Side-chain substitutions in a minibinder against a DinB-like protein

The surface covered by the binder consisted mainly of two loops of the target, a DinB-like domain-containing protein from Chloroflexota, together with adjoining helical residues. One loop presented prolines, small residues and basic side chains. The other presented a glutamine, a leucine and a tryptophan just beyond a positively charged stretch of helix. The structures and binding outcomes described here all came from computation, and none was measured in an experiment.

The target sequence was: MPRLPDDVVPVFERFVRGPSVVREAVNGVGPAAISRPGKGGWSIRDVLVHLSDAELVRATRFRLILAEDEPAIFGFEEDRWKRKLQYLWRSPEAALALFDALRFTSAELLRQFDAKAWDRAGIHESEGPLSVRELLVRGADHAELHADQIRELRRQLEPPPG

The 89-residue starting minibinder was: GFRSDASRWRDIRDKFVEGFRLIFPDAEDDLRASGFAAKDLEASVESLLDFFRERLAKGYDPAAFRSFLEQFRDNFLPDDYARAKAVLD

Modelled complex:
Amino acid sequence: MPRLPDDVVPVFERFVRGPSVVREAVNGVGPAAISRPGKGGWSIRDVLVHLSDAELVRATRFRLILAEDEPAIFGFEEDRWKRKLQYLWRSPEAALALFDALRFTSAELLRQFDAKAWDRAGIHESEGPLSVRELLVRGADHAELHADQIRELRRQLEPPPG
Amino acid sequence: GFRSDASRWRDIRDKFVEGFRLIFPDAEDDLRASGFAAKDLEASVESLLDFFRERLAKGYDPAAFRSFLEQFRDNFLPDDYARAKAVLD
Repeated sequence: MPRLPDDVVPVFERFVRGPSVVREAVNGVGPAAISRPGKGGWSIRDVLVHLSDAELVRATRFRLILAEDEPAIFGFEEDRWKRKLQYLWRSPEAALALFDALRFTSAELLRQFDAKAWDRAGIHESEGPLSVRELLVRGADHAELHADQIRELRRQLEPPPG
Repeated sequence: GFRSDASRWRDIRDKFVEGFRLIFPDAEDDLRASGFAAKDLEASVESLLDFFRERLAKGYDPAAFRSFLEQFRDNFLPDDYARAKAVLD
């Protein structure tokens, strides 16, 4: 069975922990706070739905890059997706479940490949080549970034402790 | 062609009511007392503007309504959007 490259192992562990990092950040948030927008116009619900939609895109990119030769990959505009895909009316529970499943199945997939596959790349319309390795790093960072965003929104929106 | 003004506003009103309940889950009595959720209310941009004004006067956070208005930006005629935005500014 192929082994993860030694330099990938630490970031792969961060990627796999993404679901628990996000769930820890959102644990205990109540209905009074979860849909209220913070100063930037995003609510905790919006962030959770964004995490799942962004992960759907990432999971697709992993599969395209591993199965196709230099596939075209496309970006998306986050605020446009928030508005057009109606994030306020989306289930945070379904978003978390989808995010978990995408992370689990992406990690399961990535473990099947040797070191050579980690340098395969797709061609992003504006950024140029993006490798499997780069997508992994971005995925690990992305979940941690949004967990921090959730914690900041909670500071803005929840009453202070007694 | 475009749908009738009344039909468009009923769709917006219904989505707004659903969103309001999510943002302000403890405000159901206030929503009901406003009459805005009533199925027999003639939906219009004016009814939405009045609802905004009344809730702002009660101390509701305008940021939630500004975020909601942006969700429906494409459903508004430009003059209606400008009027609604002005109420929330």

In this first working design, helices 1 and 4 of the binder met the target. Binder residues K15, E18, L22, F68, Q71 and F72 gathered around target W89, while I23, F24, P25, A64 and S67 lay along the target loop running from P31 to G41. Binder D74 paired with target R83 and K84.

The first variant combined K to V at position 15 with I to Q at position 23 and was predicted to bind far worse. In helix 1, K15 had hydrogen-bonded to target Q86 and met W89 through both packing and a backbone hydrogen bond, while I23 had rested against target S35, R36 and L88. Valine lacks lysine's reach and polar tip, and glutamine brings an amide into a packing site. Either could have been responsible, as the variant could not be placed reliably on the target.

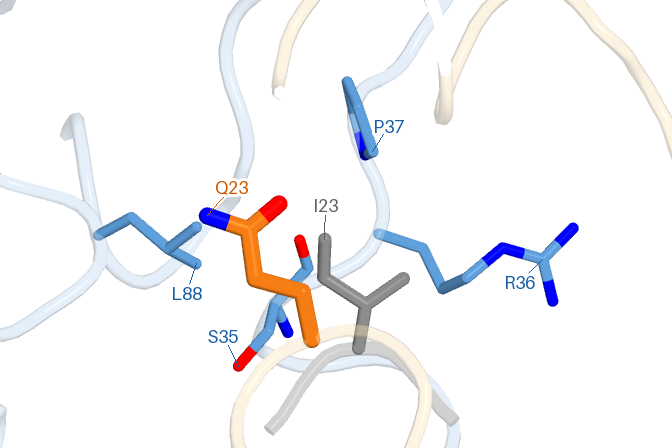
I to Q at position 23, overlaid on the working design's pose beside target S35, R36, P37 and L88, with the old side chain gray, the new one orange and target residues blue. Here and below, any dashes link polar atoms that lie close in one sampled model; the discussion ignores those that don't recur across predictions.

Changing D to G at position 61 and E to D at position 70 gave a variant that was inferior by the score. The binder's loop residue D61 had made no lasting target contact, and E70 in helix 4 had only grazed target R83. The variant's placement was uncertain, and these sparse contacts did not explain the decline.

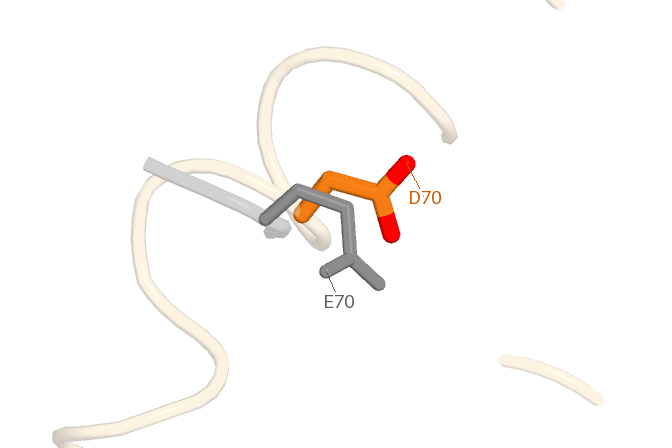
E to D at position 70, with no target residue near enough to draw.

With S to F at position 67 and D to W at position 74, predicted binding was much worse. Both lay in helix 4, where S67 had touched target P37 and hydrogen-bonded to the backbone of G41, and D74 had formed salt bridges with target R83 and K84. No dependable complex emerged. The bulky aromatic replacements probably could not reproduce those polar interactions, although their separate effects were unknown.

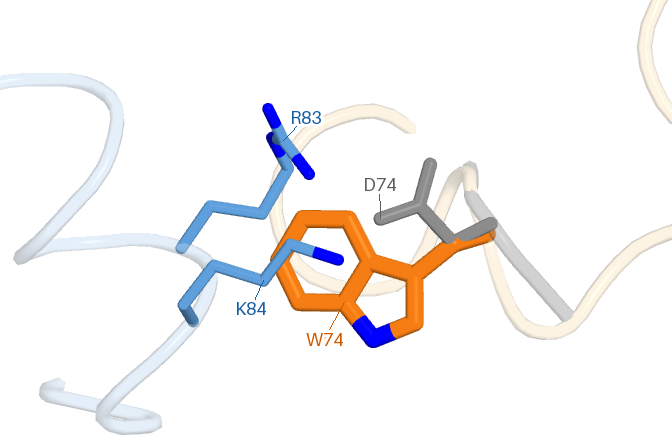
D to W at position 74, overlaid on the working design's pose beside target R83 and K84.

The single substitution of E to D at position 18 proved far inferior by the score. E18, in helix 1, had lain against target W89, and the variant had no well-defined binding mode. Aspartate keeps the charge but is one methylene shorter, which suggested that the length of the side chain mattered for reaching the indole ring.

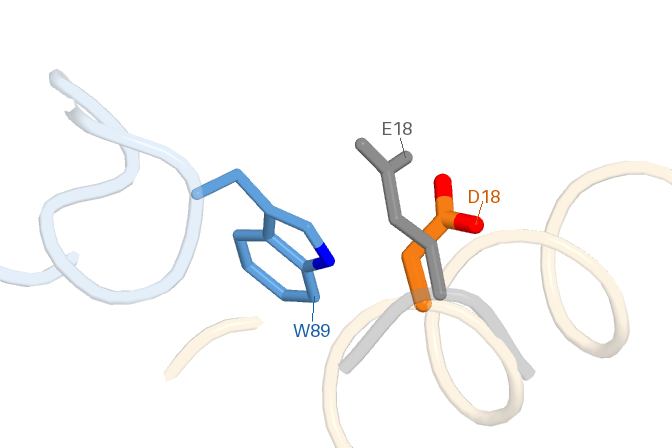
E to D at position 18, overlaid on the working design's pose beside target W89.

A variant carrying K to Y at position 15 and F to I at position 72 was predicted to bind far worse. Both original residues had contacted target W89, one from each helix, and K15 had also bonded to target Q86. A rigid ring and a branched side chain may have fitted poorly around the tryptophan, but no trustworthy placement was obtained and neither change was tested alone.

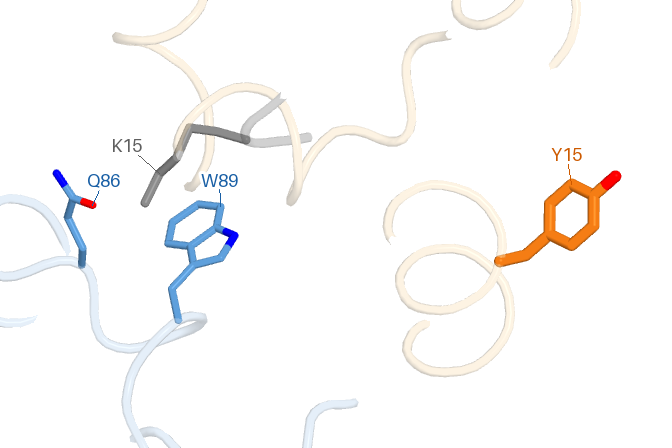
K to Y at position 15, overlaid on the working design's pose beside target Q86 and W89.

Substituting A to E at position 63 made the design inferior by the score. A63, in helix 4, had only brushed target P37, so there was little direct contact to lose. A charged carboxylate may have been unsuitable at this edge of the interface, though the modelled complex was too uncertain to show why.

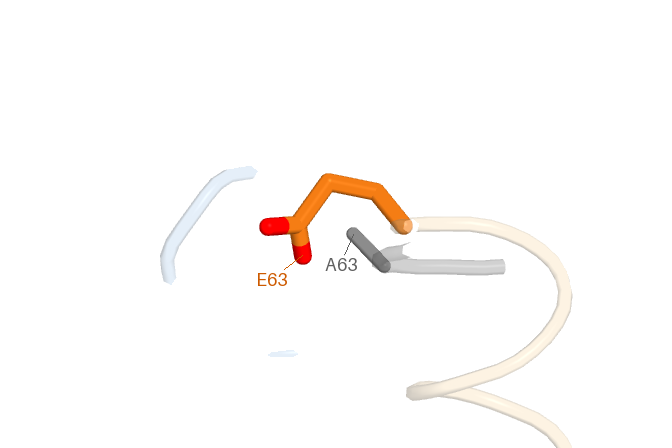
A to E at position 63, with no target residue near enough to draw.

Substituting A to I at position 63 gave a design predicted to bind far better. Where alanine had scarcely reached target P37, isoleucine packed against target K39, and binder S67 gained packing with target G41. A larger nonpolar group plausibly suited the hydrocarbon stem of the lysine, whereas glutamate had not helped despite its complementary charge. This variant became the working design.

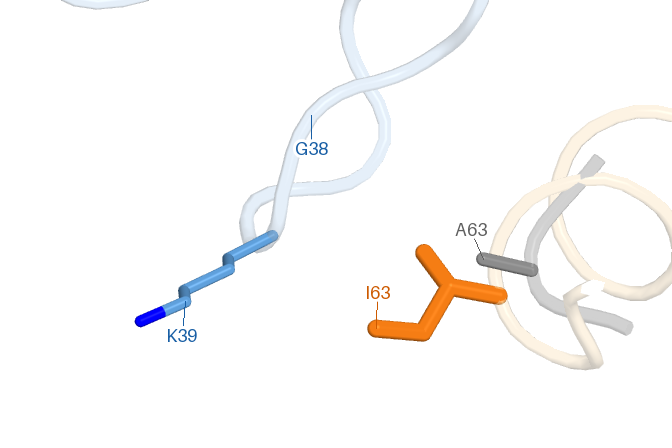
A to I at position 63, with target G38 and K39.

Pairing D to F at position 61 with A to Q at position 64 was far inferior by the score. In the working design, binder D61 now formed a salt bridge with target R36, and A64 sat against target P37. Phenylalanine could not keep the charge pair, and glutamine may have crowded the proline. The variant had no reliable placement, so both explanations remained inferences.

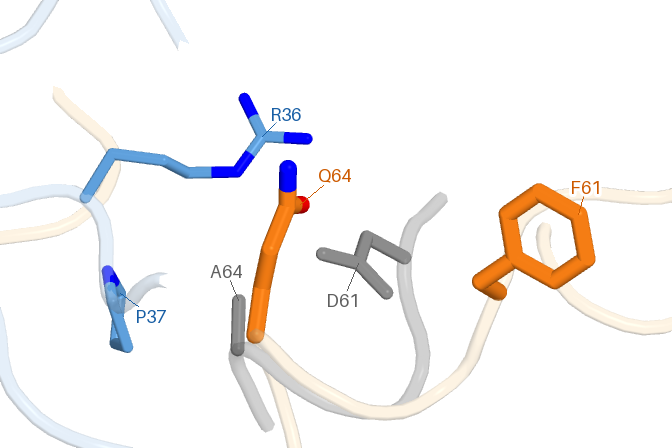
D to F at position 61 and A to Q at position 64, overlaid on the working design's pose beside target R36 and P37.

After a change of P to W at position 25, the binder was predicted to bind much worse. P25, in the loop following helix 1, had nestled against target P31 and A32. Tryptophan is much larger and lacks proline's restraint on the backbone, and either difference might explain why no convincing complex was found.

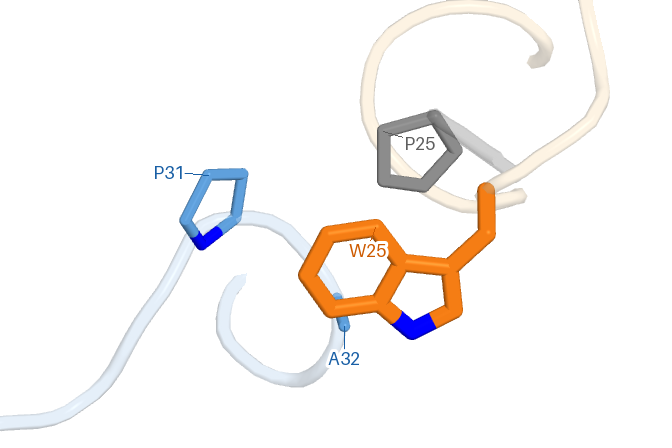
P to W at position 25, overlaid on the working design's pose beside target P31 and A32.

Together, F to M at position 68 and F to L at position 72 were far superior by the score. In helix 4, F68 had contacted target L88 and W89, and F72 had contacted W89. Now M68 lay against L88 and L72 against W89. Binder E70 and Q71 gained packing with target R83, as did I23 with target S35, while binder S67 lost its contacts with target P37 and G41. Slimmer hydrophobic side chains may have let the helix settle differently, though neither could be credited alone. Both joined I63 in the working design.

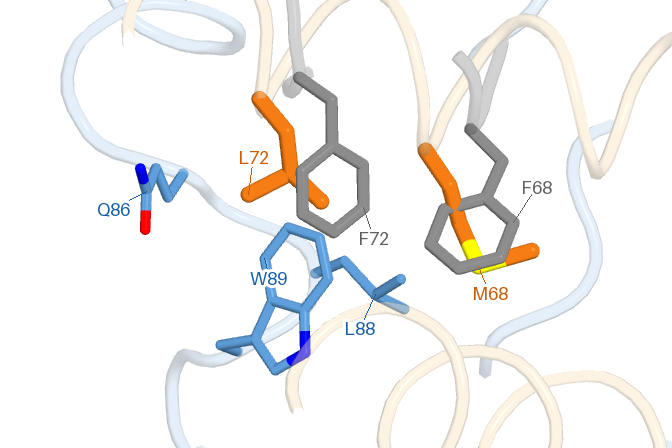
F to M at position 68 and F to L at position 72, with target Q86, L88 and W89.

The substitution of S to E at position 7 left predicted binding essentially unchanged. Neither side chain made a persistent target contact from this part of helix 1, consistent with a site outside the interface. The working design kept serine.

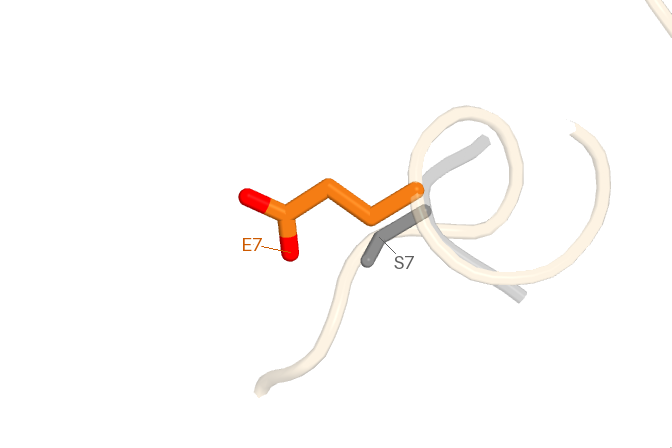
S to E at position 7, with no target residue near enough to draw.

A variant with D to Y at position 11 and R to E at position 73 was predicted to bind better. Neither D11 in helix 1 nor R73 in helix 4 had steadily engaged the target. Afterwards Y11 just reached target Q86, and E73 still had no stable partner. Reversing the charge at position 73 might have suited the basic target surface, but the contacts offered little explanation. Both substitutions were carried forward.

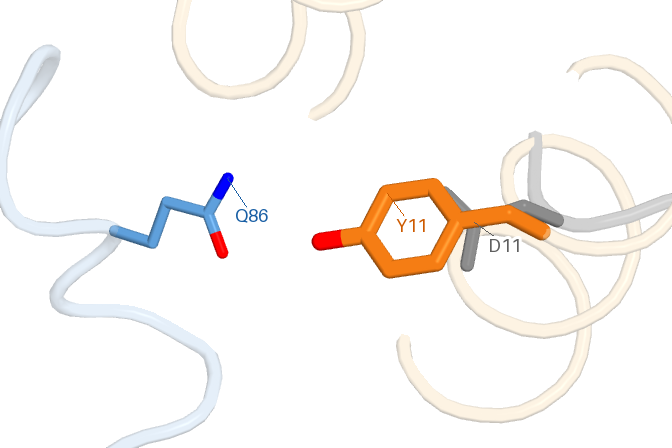
D to Y at position 11, with target Q86.

Introducing F to N at position 24 and L to Q at position 72 was inferior by the score. In the binder's loop, F24 had leaned on target R36, a contact that asparagine lost. Q72 kept leucine's contact with target W89 and added a hydrogen bond to Q86. Meanwhile binder Q71 lost its packing with target Q86, and A64 picked up target P37. The new interactions apparently did not repay the loss of nonpolar surface at one or both positions.

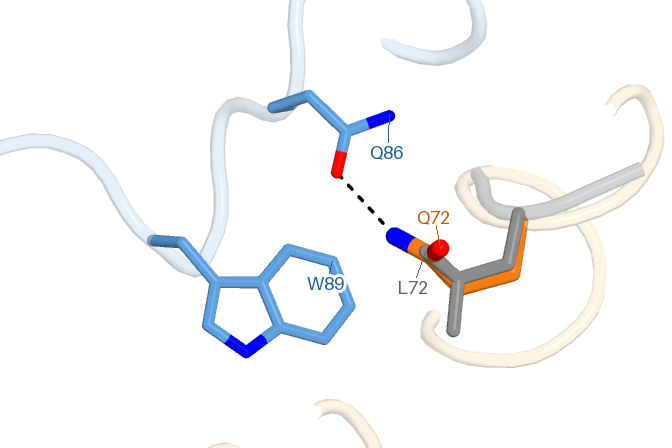
L to Q at position 72, with target Q86 and W89.

On its own, I to G at position 23 was predicted to bind far worse. Isoleucine had bridged both target loops by contacting S35, R36 and L88, whereas glycine only skimmed target A32, S35 and R36. Binder P25 also lost target P31. New contacts from binder A64 to target P37 and from binder N75 to target Q86 did not compensate, implying a need for side-chain bulk here, although glycine may also have loosened helix 1.

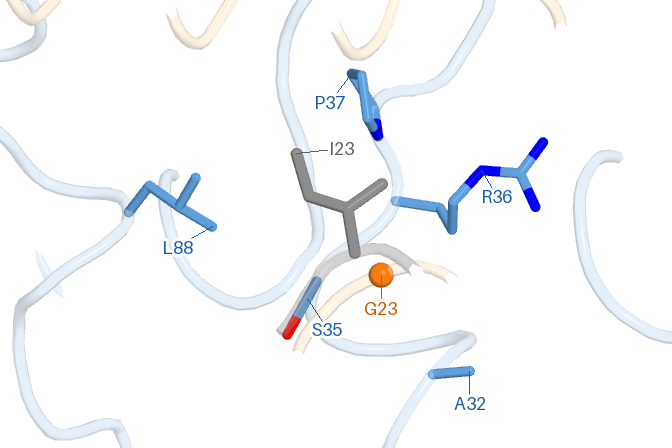
I to G at position 23, with target A32, S35, R36, P37 and L88.

The combination of G to Y at position 19 and I to A at position 63 was far inferior by the score. G19, in helix 1, had lightly touched target L88 and W89, and I63 by then only grazed target P37, G38 and K39. The variant could not be positioned with confidence. It undid an earlier favorable substitution, and tyrosine may also have lacked room, but the two effects were not separated.

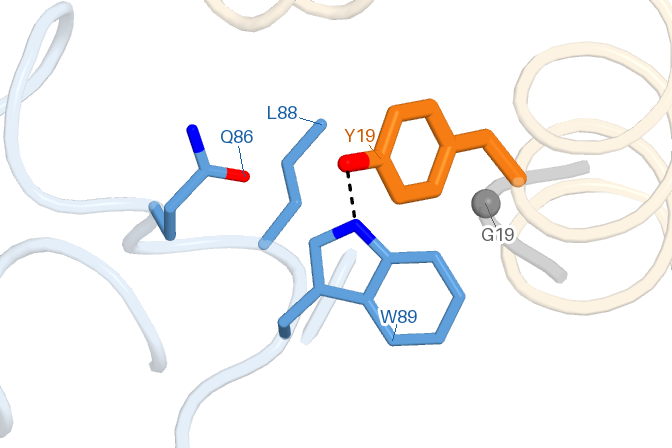
G to Y at position 19, overlaid on the working design's pose beside target Q86, L88 and W89.

The best design overall differed from the start in carrying Y11, I63, M68, L72 and E73. It was predicted to bind far better than the starting binder, with a confidently modelled interface.

Its sequence was: GFRSDASRWRYIRDKFVEGFRLIFPDAEDDLRASGFAAKDLEASVESLLDFFRERLAKGYDPIAFRSMLEQLEDNFLPDDYARAKAVLD

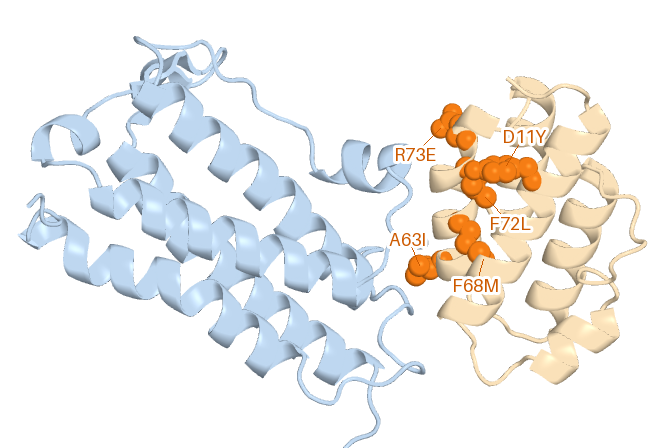
The whole final complex, with the target pale blue, the binder pale orange and side chains that differ from the start as orange spheres.

Taken together, the predictions favored a binder that enclosed target L88 and W89 with well-fitted side chains. In helix 1 this meant the long K15 and E18 against W89, with K15 also bonding to target Q86, and the nonpolar L22 and I23 against L88. In helix 4, methionine and leucine at positions 68 and 72 were preferred as a pair to phenylalanines, and in the final model M68 reached both L88 and W89. Binder Q71 hydrogen-bonded along target Q86, Y87 and L88, while the acidic E70 and D74 met target R83 and K84, respectively.

Along the other target loop, the predictions favored hydrophobic bulk at binder positions 23 and 63, with an aromatic F24 against target R36 and a compact P25 against target P31 and A32. They argued against shortening E18, removing the side chain of I23, or placing tryptophan at position 25 or glutamate at position 63. With less certainty, because the changes came in pairs, they also disfavored replacing K15, putting amides at positions 23, 24, 64 or 72, and adding large aromatic rings at positions 19, 61, 67 or 74.